# A helical minibinder against aspartate 1-decarboxylase

The starting design is a 63-residue helical minibinder that sits against several strands and a loop of its target, aspartate 1-decarboxylase. All structures and binding outcomes described here come from computational prediction, not measurement.

Target sequence: MNITLLKSKIHRASVTEARLDYIGSISIDEKLLQASGILEYEKVQVVNVNNGARFETYTIATQEEGVVCLNGAAARLAEVGDKVIIMSYADFNEEEAKTFKPKVVFVDENNTATKITNYEKHGAIF

Starting design: GPLTYEEIADRFNQGESFADFLEALEENPDLKYLADYFENMLERGASMDELKQAVEEVYEEMQ

This is the structural model for those sequences.
């Protein structure tokens, strides 16, 4: 039996662009994708911390540093400067799931990764 | 000194963004655990209305 777990999270990245007329996706600085282990075209859930909007989309890698751009209908769900949590999930068998720990990437105001850690219990220092 | 929970919650109820609410909680070491609690609620699907209700319920529990 497979169990779906959080694989990776980019914590409170800043939305830098919103483009209504592009095909639905989220364009993310390739350095953030690399730091988080999220692949180009990988399905992600995005939660807007400012307004509570949530949606699923796929990633597009960009070489533009610090870019987090909402494309298509997703652009209606955020304003530039909003904070988003970008999460990917994966299926694990039960044995893998017992020991798996998600990767959590923290960023500064420029969307540069400042800390990469495994997810820890409540009360852990990030 | 750092803001109290009541002061932070009042700002949120008056229209401060949830992101700013979480940051304010995180600036107070005694309240940082609540920032984690509320953000986890959002990640699990809570609406803004549900978050506002939870904020009030936590305040009542502190009485």
């Amino acid at each position: 039996m497979n169990i779906t777990l959080l694989k990776s999270k980019i914590h409170r990245a800043s939305v830098t662009e919103a483009r209504l007329d592009y095909i639905g996706s989220i364009s993310i600085d390739e350095k953030l994708l690399q730091a988080s282990g999220i692949l180009e075209y990988e399905k992600v859930q995005v939660v807007n911390v400012n307004n509570g909007a949530r949606f699923e989309t796929y990633t597009i890698a960009t070489q533009e540093e610090g870019v987090v751009c909402l494309n298509g209908a997703a652009a209606r769900l955020a304003e530039v400067g909003d904070k988003v949590i970008i999460m990917s999930y994966a299926d694990f068998n039960e044995e893998e799931a017992k020991t798996f720990k998600p990767k959590v990437v923290f960023v500064d105001e420029n969307n540069t990764a400042t800390k990469i850690t495994n997810y820890e219990k409540h009360g852990a220092i990030f | 000194g750092p803001l109290t929970y009541e002061e932070i919650a009042d700002r949120f109820n008056q229209g401060e963004s949830f992101a700013d609410f979480l940051e304010a909680l995180e600036e107070n070491p005694d309240l940082k655990y609540l920032a984690d609690y509320f953000e986890n609620m959002l990640e699990r699907g809570a609406s803004m209305d549900e978050l506002k209700q939870a904020v009030e319920e936590v305040y009542e529990e502190m009485q």

On binder helix 2, F18 rests on target V49, A19 on target K83 and L22 on target R12, which also forms a salt bridge with binder E26. On helix 3, E39 hydrogen-bonds to target H11, lies against target I85 and pairs with the same arginine. Binder L42 covers target V47 and V49 and makes a backbone hydrogen bond to target R54, while binder E43 meets target I85 and forms a salt bridge with target K9. From helix 4, M48 reaches target N51.

Each mutant is made from, and compared with, the reference, meaning the best design so far. Edited positions always belong to the binder.

## 1. Positions 17 and 40

With S to N at position 17 and N to H at position 40, the mutant is predicted to bind about as well as the reference. In the binder loop, N17 only grazes target N50, as serine did, and position 40 on helix 3 holds no lasting contact with either side chain. Neither edit is kept.

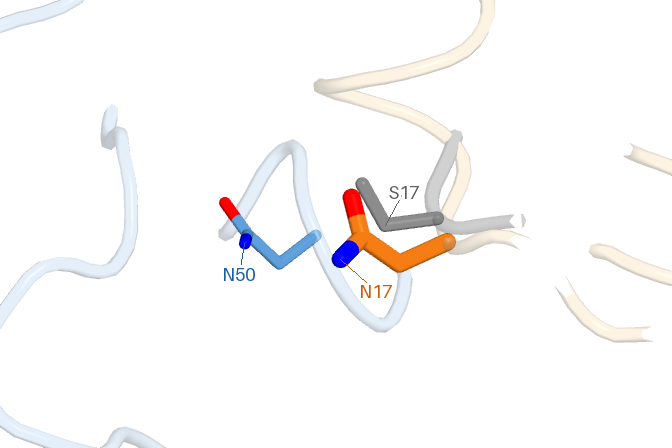
S to N at position 17 beside target N50, with the old side chain in gray, the new one in orange and target residues in blue. Throughout, dashed lines are the polar contacts of just the one model drawn; the text goes by what most predictions agree on, which may be fewer bonds.

## 2. Positions 17 and 42

The pair S to Y at position 17 and L to R at position 42 is strongly disfavored by the calculation. The binder can no longer be placed reliably, so its new contacts are unknown. Arginine would put a charge where leucine covered the nonpolar target residues V47 and V49, a plausible cause, although the tyrosine may contribute.

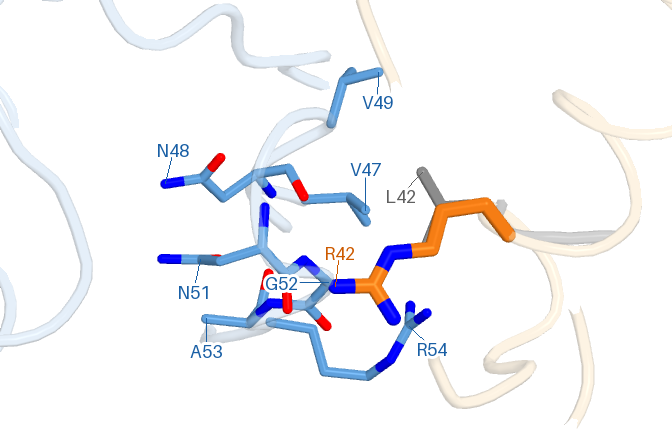
L to R at position 42, overlaid on the reference pose near target V47, V49 and R54.

## 3. Positions 45 and 48

This mutant carries G to W at position 45 and M to Y at position 48, and is predicted to bind much worse. In the reference, loop residue G45 skims target R54 and M48 leans on target N51. The mutant has no dependable placement. Large rings may crowd this edge, or the loop may need glycine's flexibility.

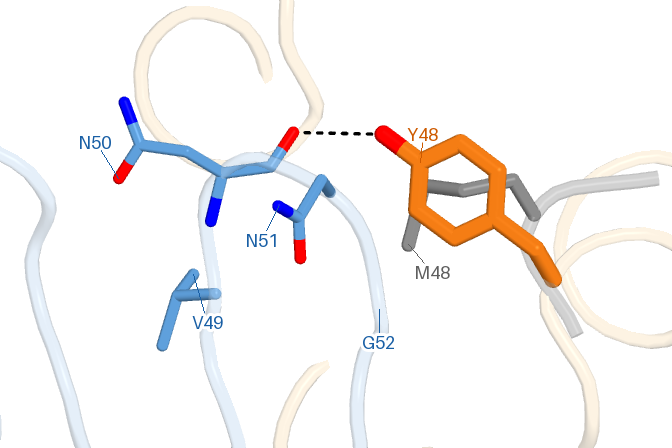
M to Y at position 48, with target V49, N50, N51 and G52.

## 4. Positions 36 and 39

Combining D to I at position 36 with E to S at position 39 gives worse predicted binding and an uncertain pose. Binder D36 had no stable partner on the target, whereas E39 engaged target H11, R12 and I85. Serine lacks both the reach and the charge of glutamate, making it the likelier cause, though the edits are not separated.

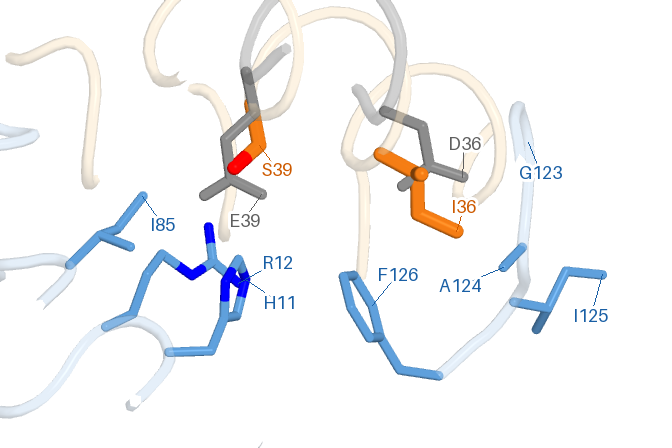
E to S at position 39 and D to I at position 36, with target residues including H11, R12 and I85.

## 5. Positions 42 and 48

Here L to F at position 42 accompanies M to V at position 48, and the calculation heavily disfavors the result. No trustworthy pose emerges. Phenylalanine is nonpolar like leucine, but its rigid ring may fit poorly over target V47 and V49. The shorter valine might also fall short of target N51.

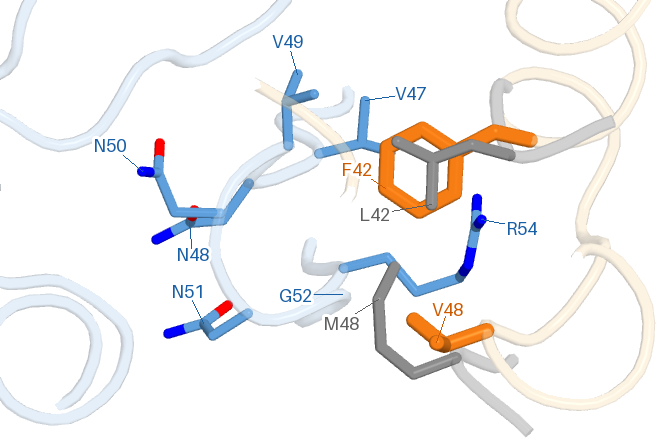
L to F at position 42 and M to V at position 48, near target V47, V49 and N51.

## 6. Positions 42 and 45

The mutant with L to H at position 42 and G to Q at position 45 is predicted to bind far worse. Its position on the target is unresolved. A polar ring is probably a poor cover for target V47 and V49, and glutamine could strain the binder loop beside target R54. The starting design remains the reference.

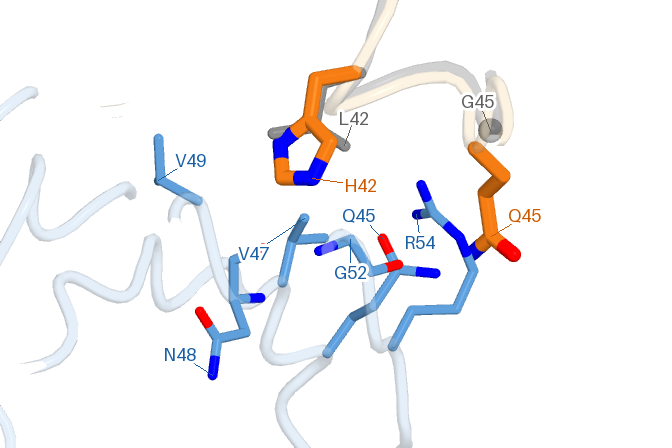
L to H at position 42 and G to Q at position 45, overlaid on the reference pose by target V47, V49 and R54.

## 7. Positions 17 and 19

With S to D at position 17 and A to L at position 19, the design is predicted to bind far better. Where serine only brushed target N50, D17 sits against it and forms a hydrogen bond. A19 reached only target K83, but L19 spreads across target R12, V49, N50 and K83, and its backbone hydrogen-bonds to that of V49.

Elsewhere, binder F18 gains a main-chain hydrogen bond with target N50 and binder E43 settles against target K9, while binder L22 leaves target R12. Leucine probably fills space between the valine and the nonpolar stems of arginine and lysine, while aspartate is a good acceptor for the asparagine amide. Both edits enter the new reference.

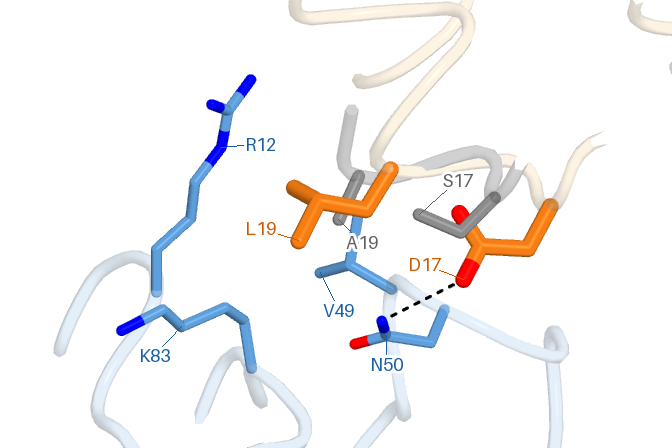
A to L at position 19 and S to D at position 17, with target R12, V49, N50 and K83.

## 8. Positions 39 and 42

Together, E to R at position 39 and L to I at position 42 are sharply disfavored by the calculation, which yields no reliable pose. Arginine reverses the charge that paired with target R12, so repulsion is likely. Isoleucine branches closer to the backbone than leucine and may fit the target valines differently, but its own effect is unknown.

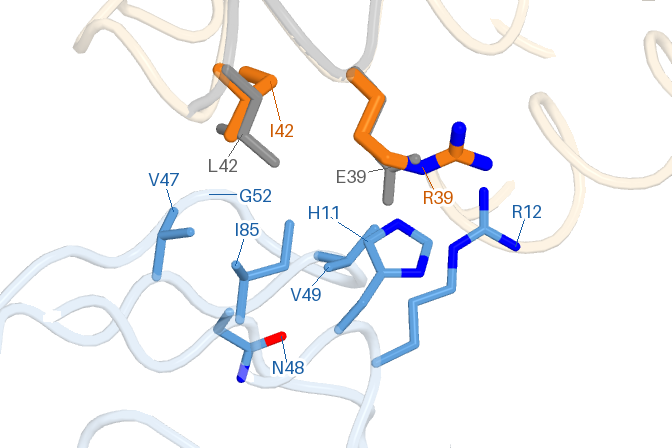
L to I at position 42 and E to R at position 39, overlaid on the reference pose near target H11, R12, V47 and V49.

## 9. Positions 18 and 45

The edits are F to R at position 18 and G to Q at position 45, and predicted binding is much worse. Binder F18 lay on target V49 with its backbone bonded to target N50, whereas the mutant has no well-defined placement. A charge may suit that nonpolar contact badly, although the loop glutamine, shared with mutant 6, could also be responsible.

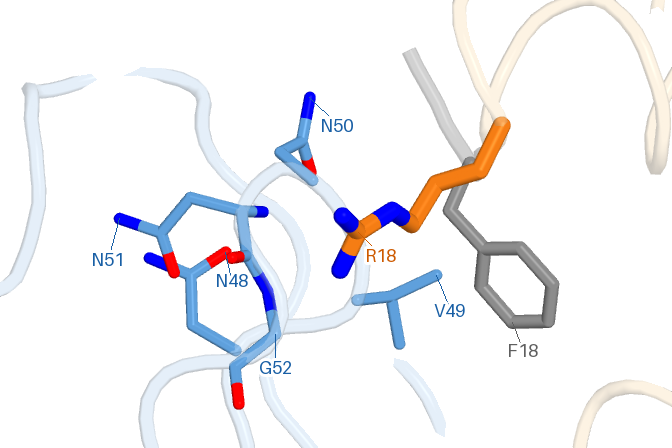
F to R at position 18, with the target stretch from N48 to G52.

## 10. Positions 39 and 43

A mutant bearing E to L at position 39 and E to D at position 43 is predicted to bind far worse. Its pose is too uncertain to interpret. Leucine cannot reproduce E39's polar bonds to target H11 and R12. In the reference, E43 lies along target K9, I85 and M87 and pairs with the lysine; aspartate keeps the charge but may be too short for this.

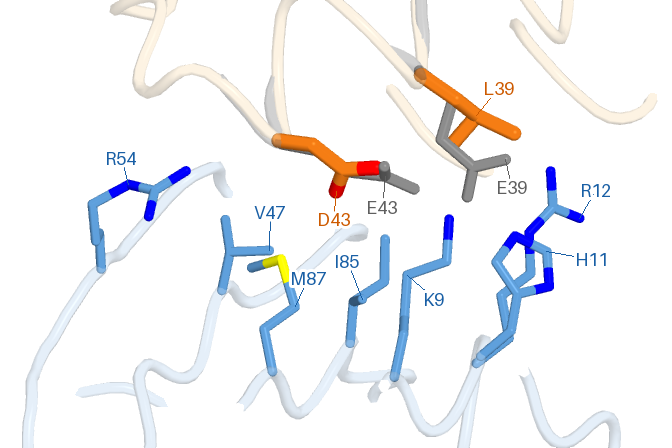
E to D at position 43 and E to L at position 39, overlaid on the reference pose with target K9, H11, R12, I85 and M87.

## 11. Positions 20 and 48

The pair D to A at position 20 and M to I at position 48 is favored by the calculation. I48 keeps methionine's contact with target N51 and adds target G52, suggesting that a compact, branched side chain sits more snugly here. Position 20 has no persistent target contact before or after, so contacts cannot explain any part it plays. Both edits are carried into the reference.

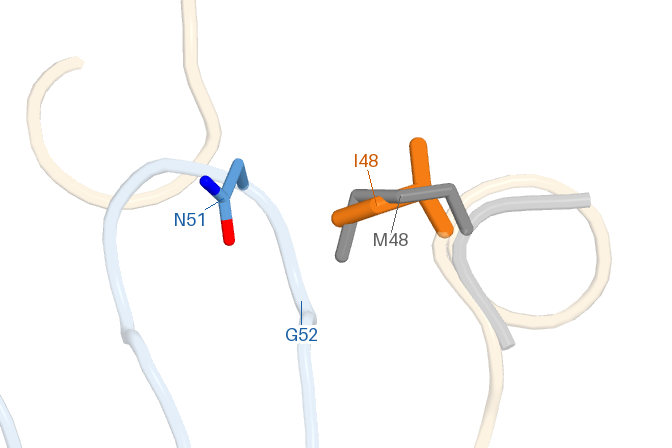
M to I at position 48, beside target N51 and G52.

## 12. Positions 17 and 44

This mutant has D to S at position 17 and R to M at position 44, and is predicted to bind worse. Serine still touches target N50 but loses the hydrogen bond. Position 44 only skirts target R54 with either residue, so the missing bond is the more evident explanation.

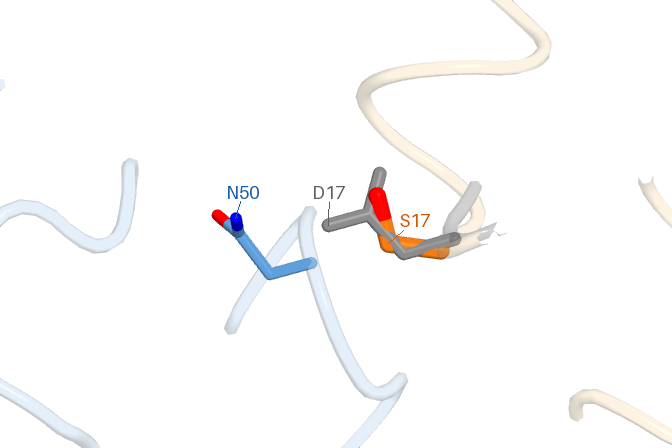
D to S at position 17, next to target N50.

## 13. Positions 42 and 45

After L to Q at position 42 and G to Y at position 45, predicted binding falls steeply. No convincing arrangement is found. Glutamine is near leucine in size but would set a polar amide on target V47 and V49. As in mutant 6, the loss of the binder's loop glycine is an alternative cause.

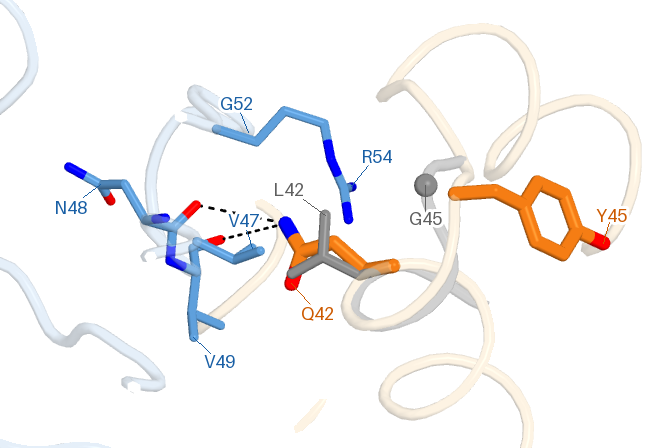
L to Q at position 42 and G to Y at position 45, with target V47, V49 and R54.

## 14. Positions 18 and 26

The combination of F to E at position 18 and E to Q at position 26 is strongly disfavored by the calculation, leaving the pose in doubt. Glutamate replaces the ring that covered target V49, and glutamine removes the charge that paired with target R12. Either loss could matter.

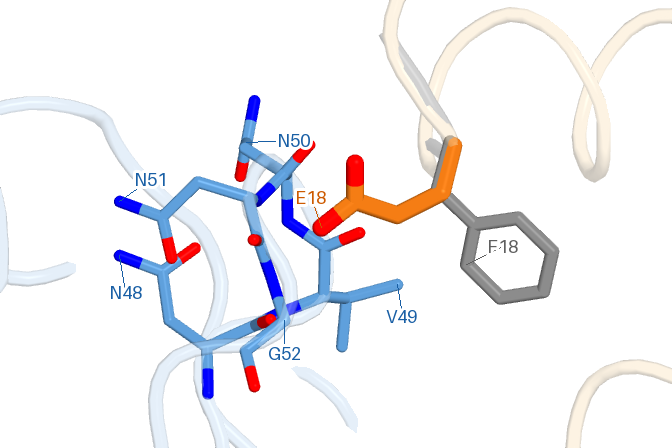
F to E at position 18, overlaid on the reference pose near target V49 and N50.

## 15. Positions 19 and 61

With L to A at position 19 and E to A at position 61, the mutant is predicted to bind much worse. A19 keeps the backbone bond to target V49 and still touches V49 and N50, but gives up target R12 and K83. Binder L22 returns to target R12, evidently without compensating. Position 61 on helix 4 has no steady contact in either form, so the result points to the L19 side chain as an important part of the gain in mutant 7.

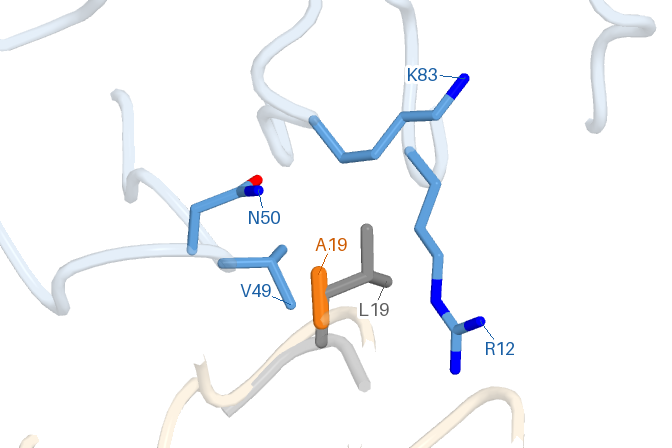
L to A at position 19, among target R12, V49, N50 and K83.

## 16. Positions 17 and 26

Pairing D to S at position 17 with E to D at position 26 makes predicted binding far worse. Serine again loses the hydrogen bond to target N50, and the shorter D26 no longer forms the salt bridge with target R12. The drop exceeds that of mutant 12, which shares the serine, suggesting that length matters at position 26 even when charge is preserved.

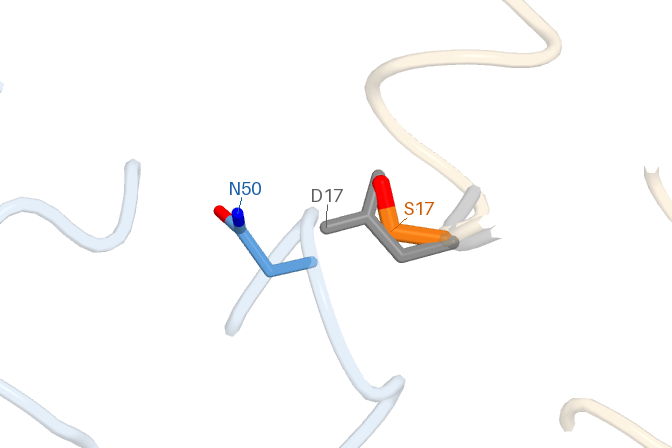
D to S at position 17, shown with target N50.

## 17. Positions 26 and 42

The mutant with E to L at position 26 and L to W at position 42 is heavily disfavored by the calculation and cannot be positioned with confidence. Leucine cannot form a salt bridge with target R12, and tryptophan is probably too bulky for the site over target V47 and V49. Neither edit is kept.

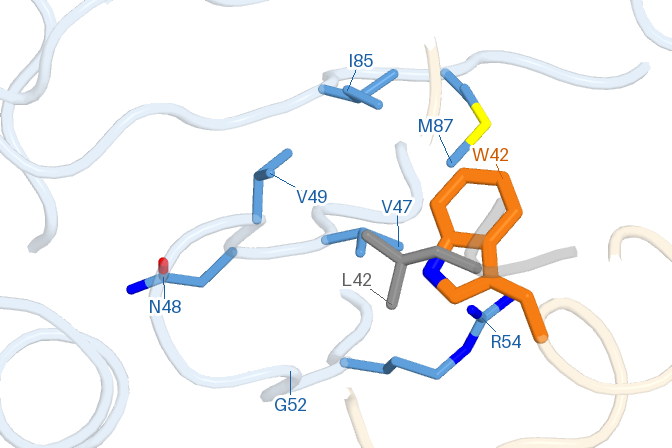
L to W at position 42, with target V47, V49, R54, I85 and M87.

## The final design

The best design is mutant 11: GPLTYEEIADRFNQGEDFLAFLEALEENPDLKYLADYFENMLERGASIDELKQAVEEVYEEMQ

It carries S to D at position 17, A to L at position 19, D to A at position 20 and M to I at position 48. It is predicted to bind far better than the starting design, and its interface is modelled with confidence.

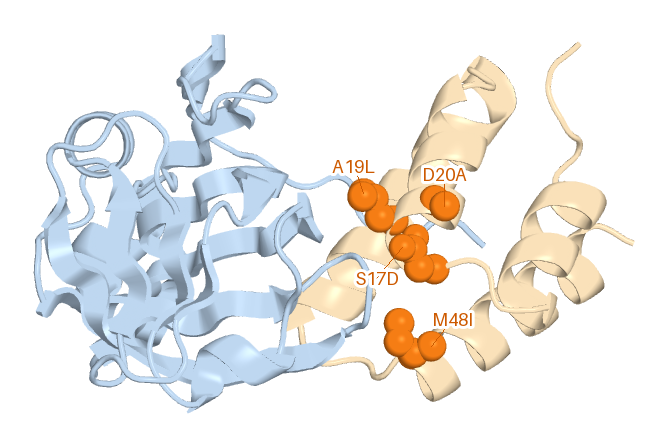
The final complex, with the target in pale blue, the binder in pale orange and side chains that differ from the start as orange spheres.

## What this target wants from a binder

The predictions favor a nonpolar center around target V49, supplied by binder F18, L19 and L42. Leucine at position 19 also reaches target R12 and K83, and the backbones of positions 18 and 19 bond to the target loop. Along that loop, the favored design has aspartate at position 17 to hydrogen-bond with target N50, and isoleucine at position 48 against target N51 and G52.

Around this center, the calculation favors long acidic side chains: binder E26 and E39 for target R12, with E39 also serving target H11, and binder E43 for target K9.

The changes to avoid are inferred from paired edits, so individual blame is tentative. The predictions disfavor mutants that shrink L19, put a charge at position 18, or shorten, neutralize or reverse the interface glutamates. They also disfavor every mutant that replaces binder L42 or G45, which argues for keeping leucine over the target valines and glycine in the neighboring binder loop.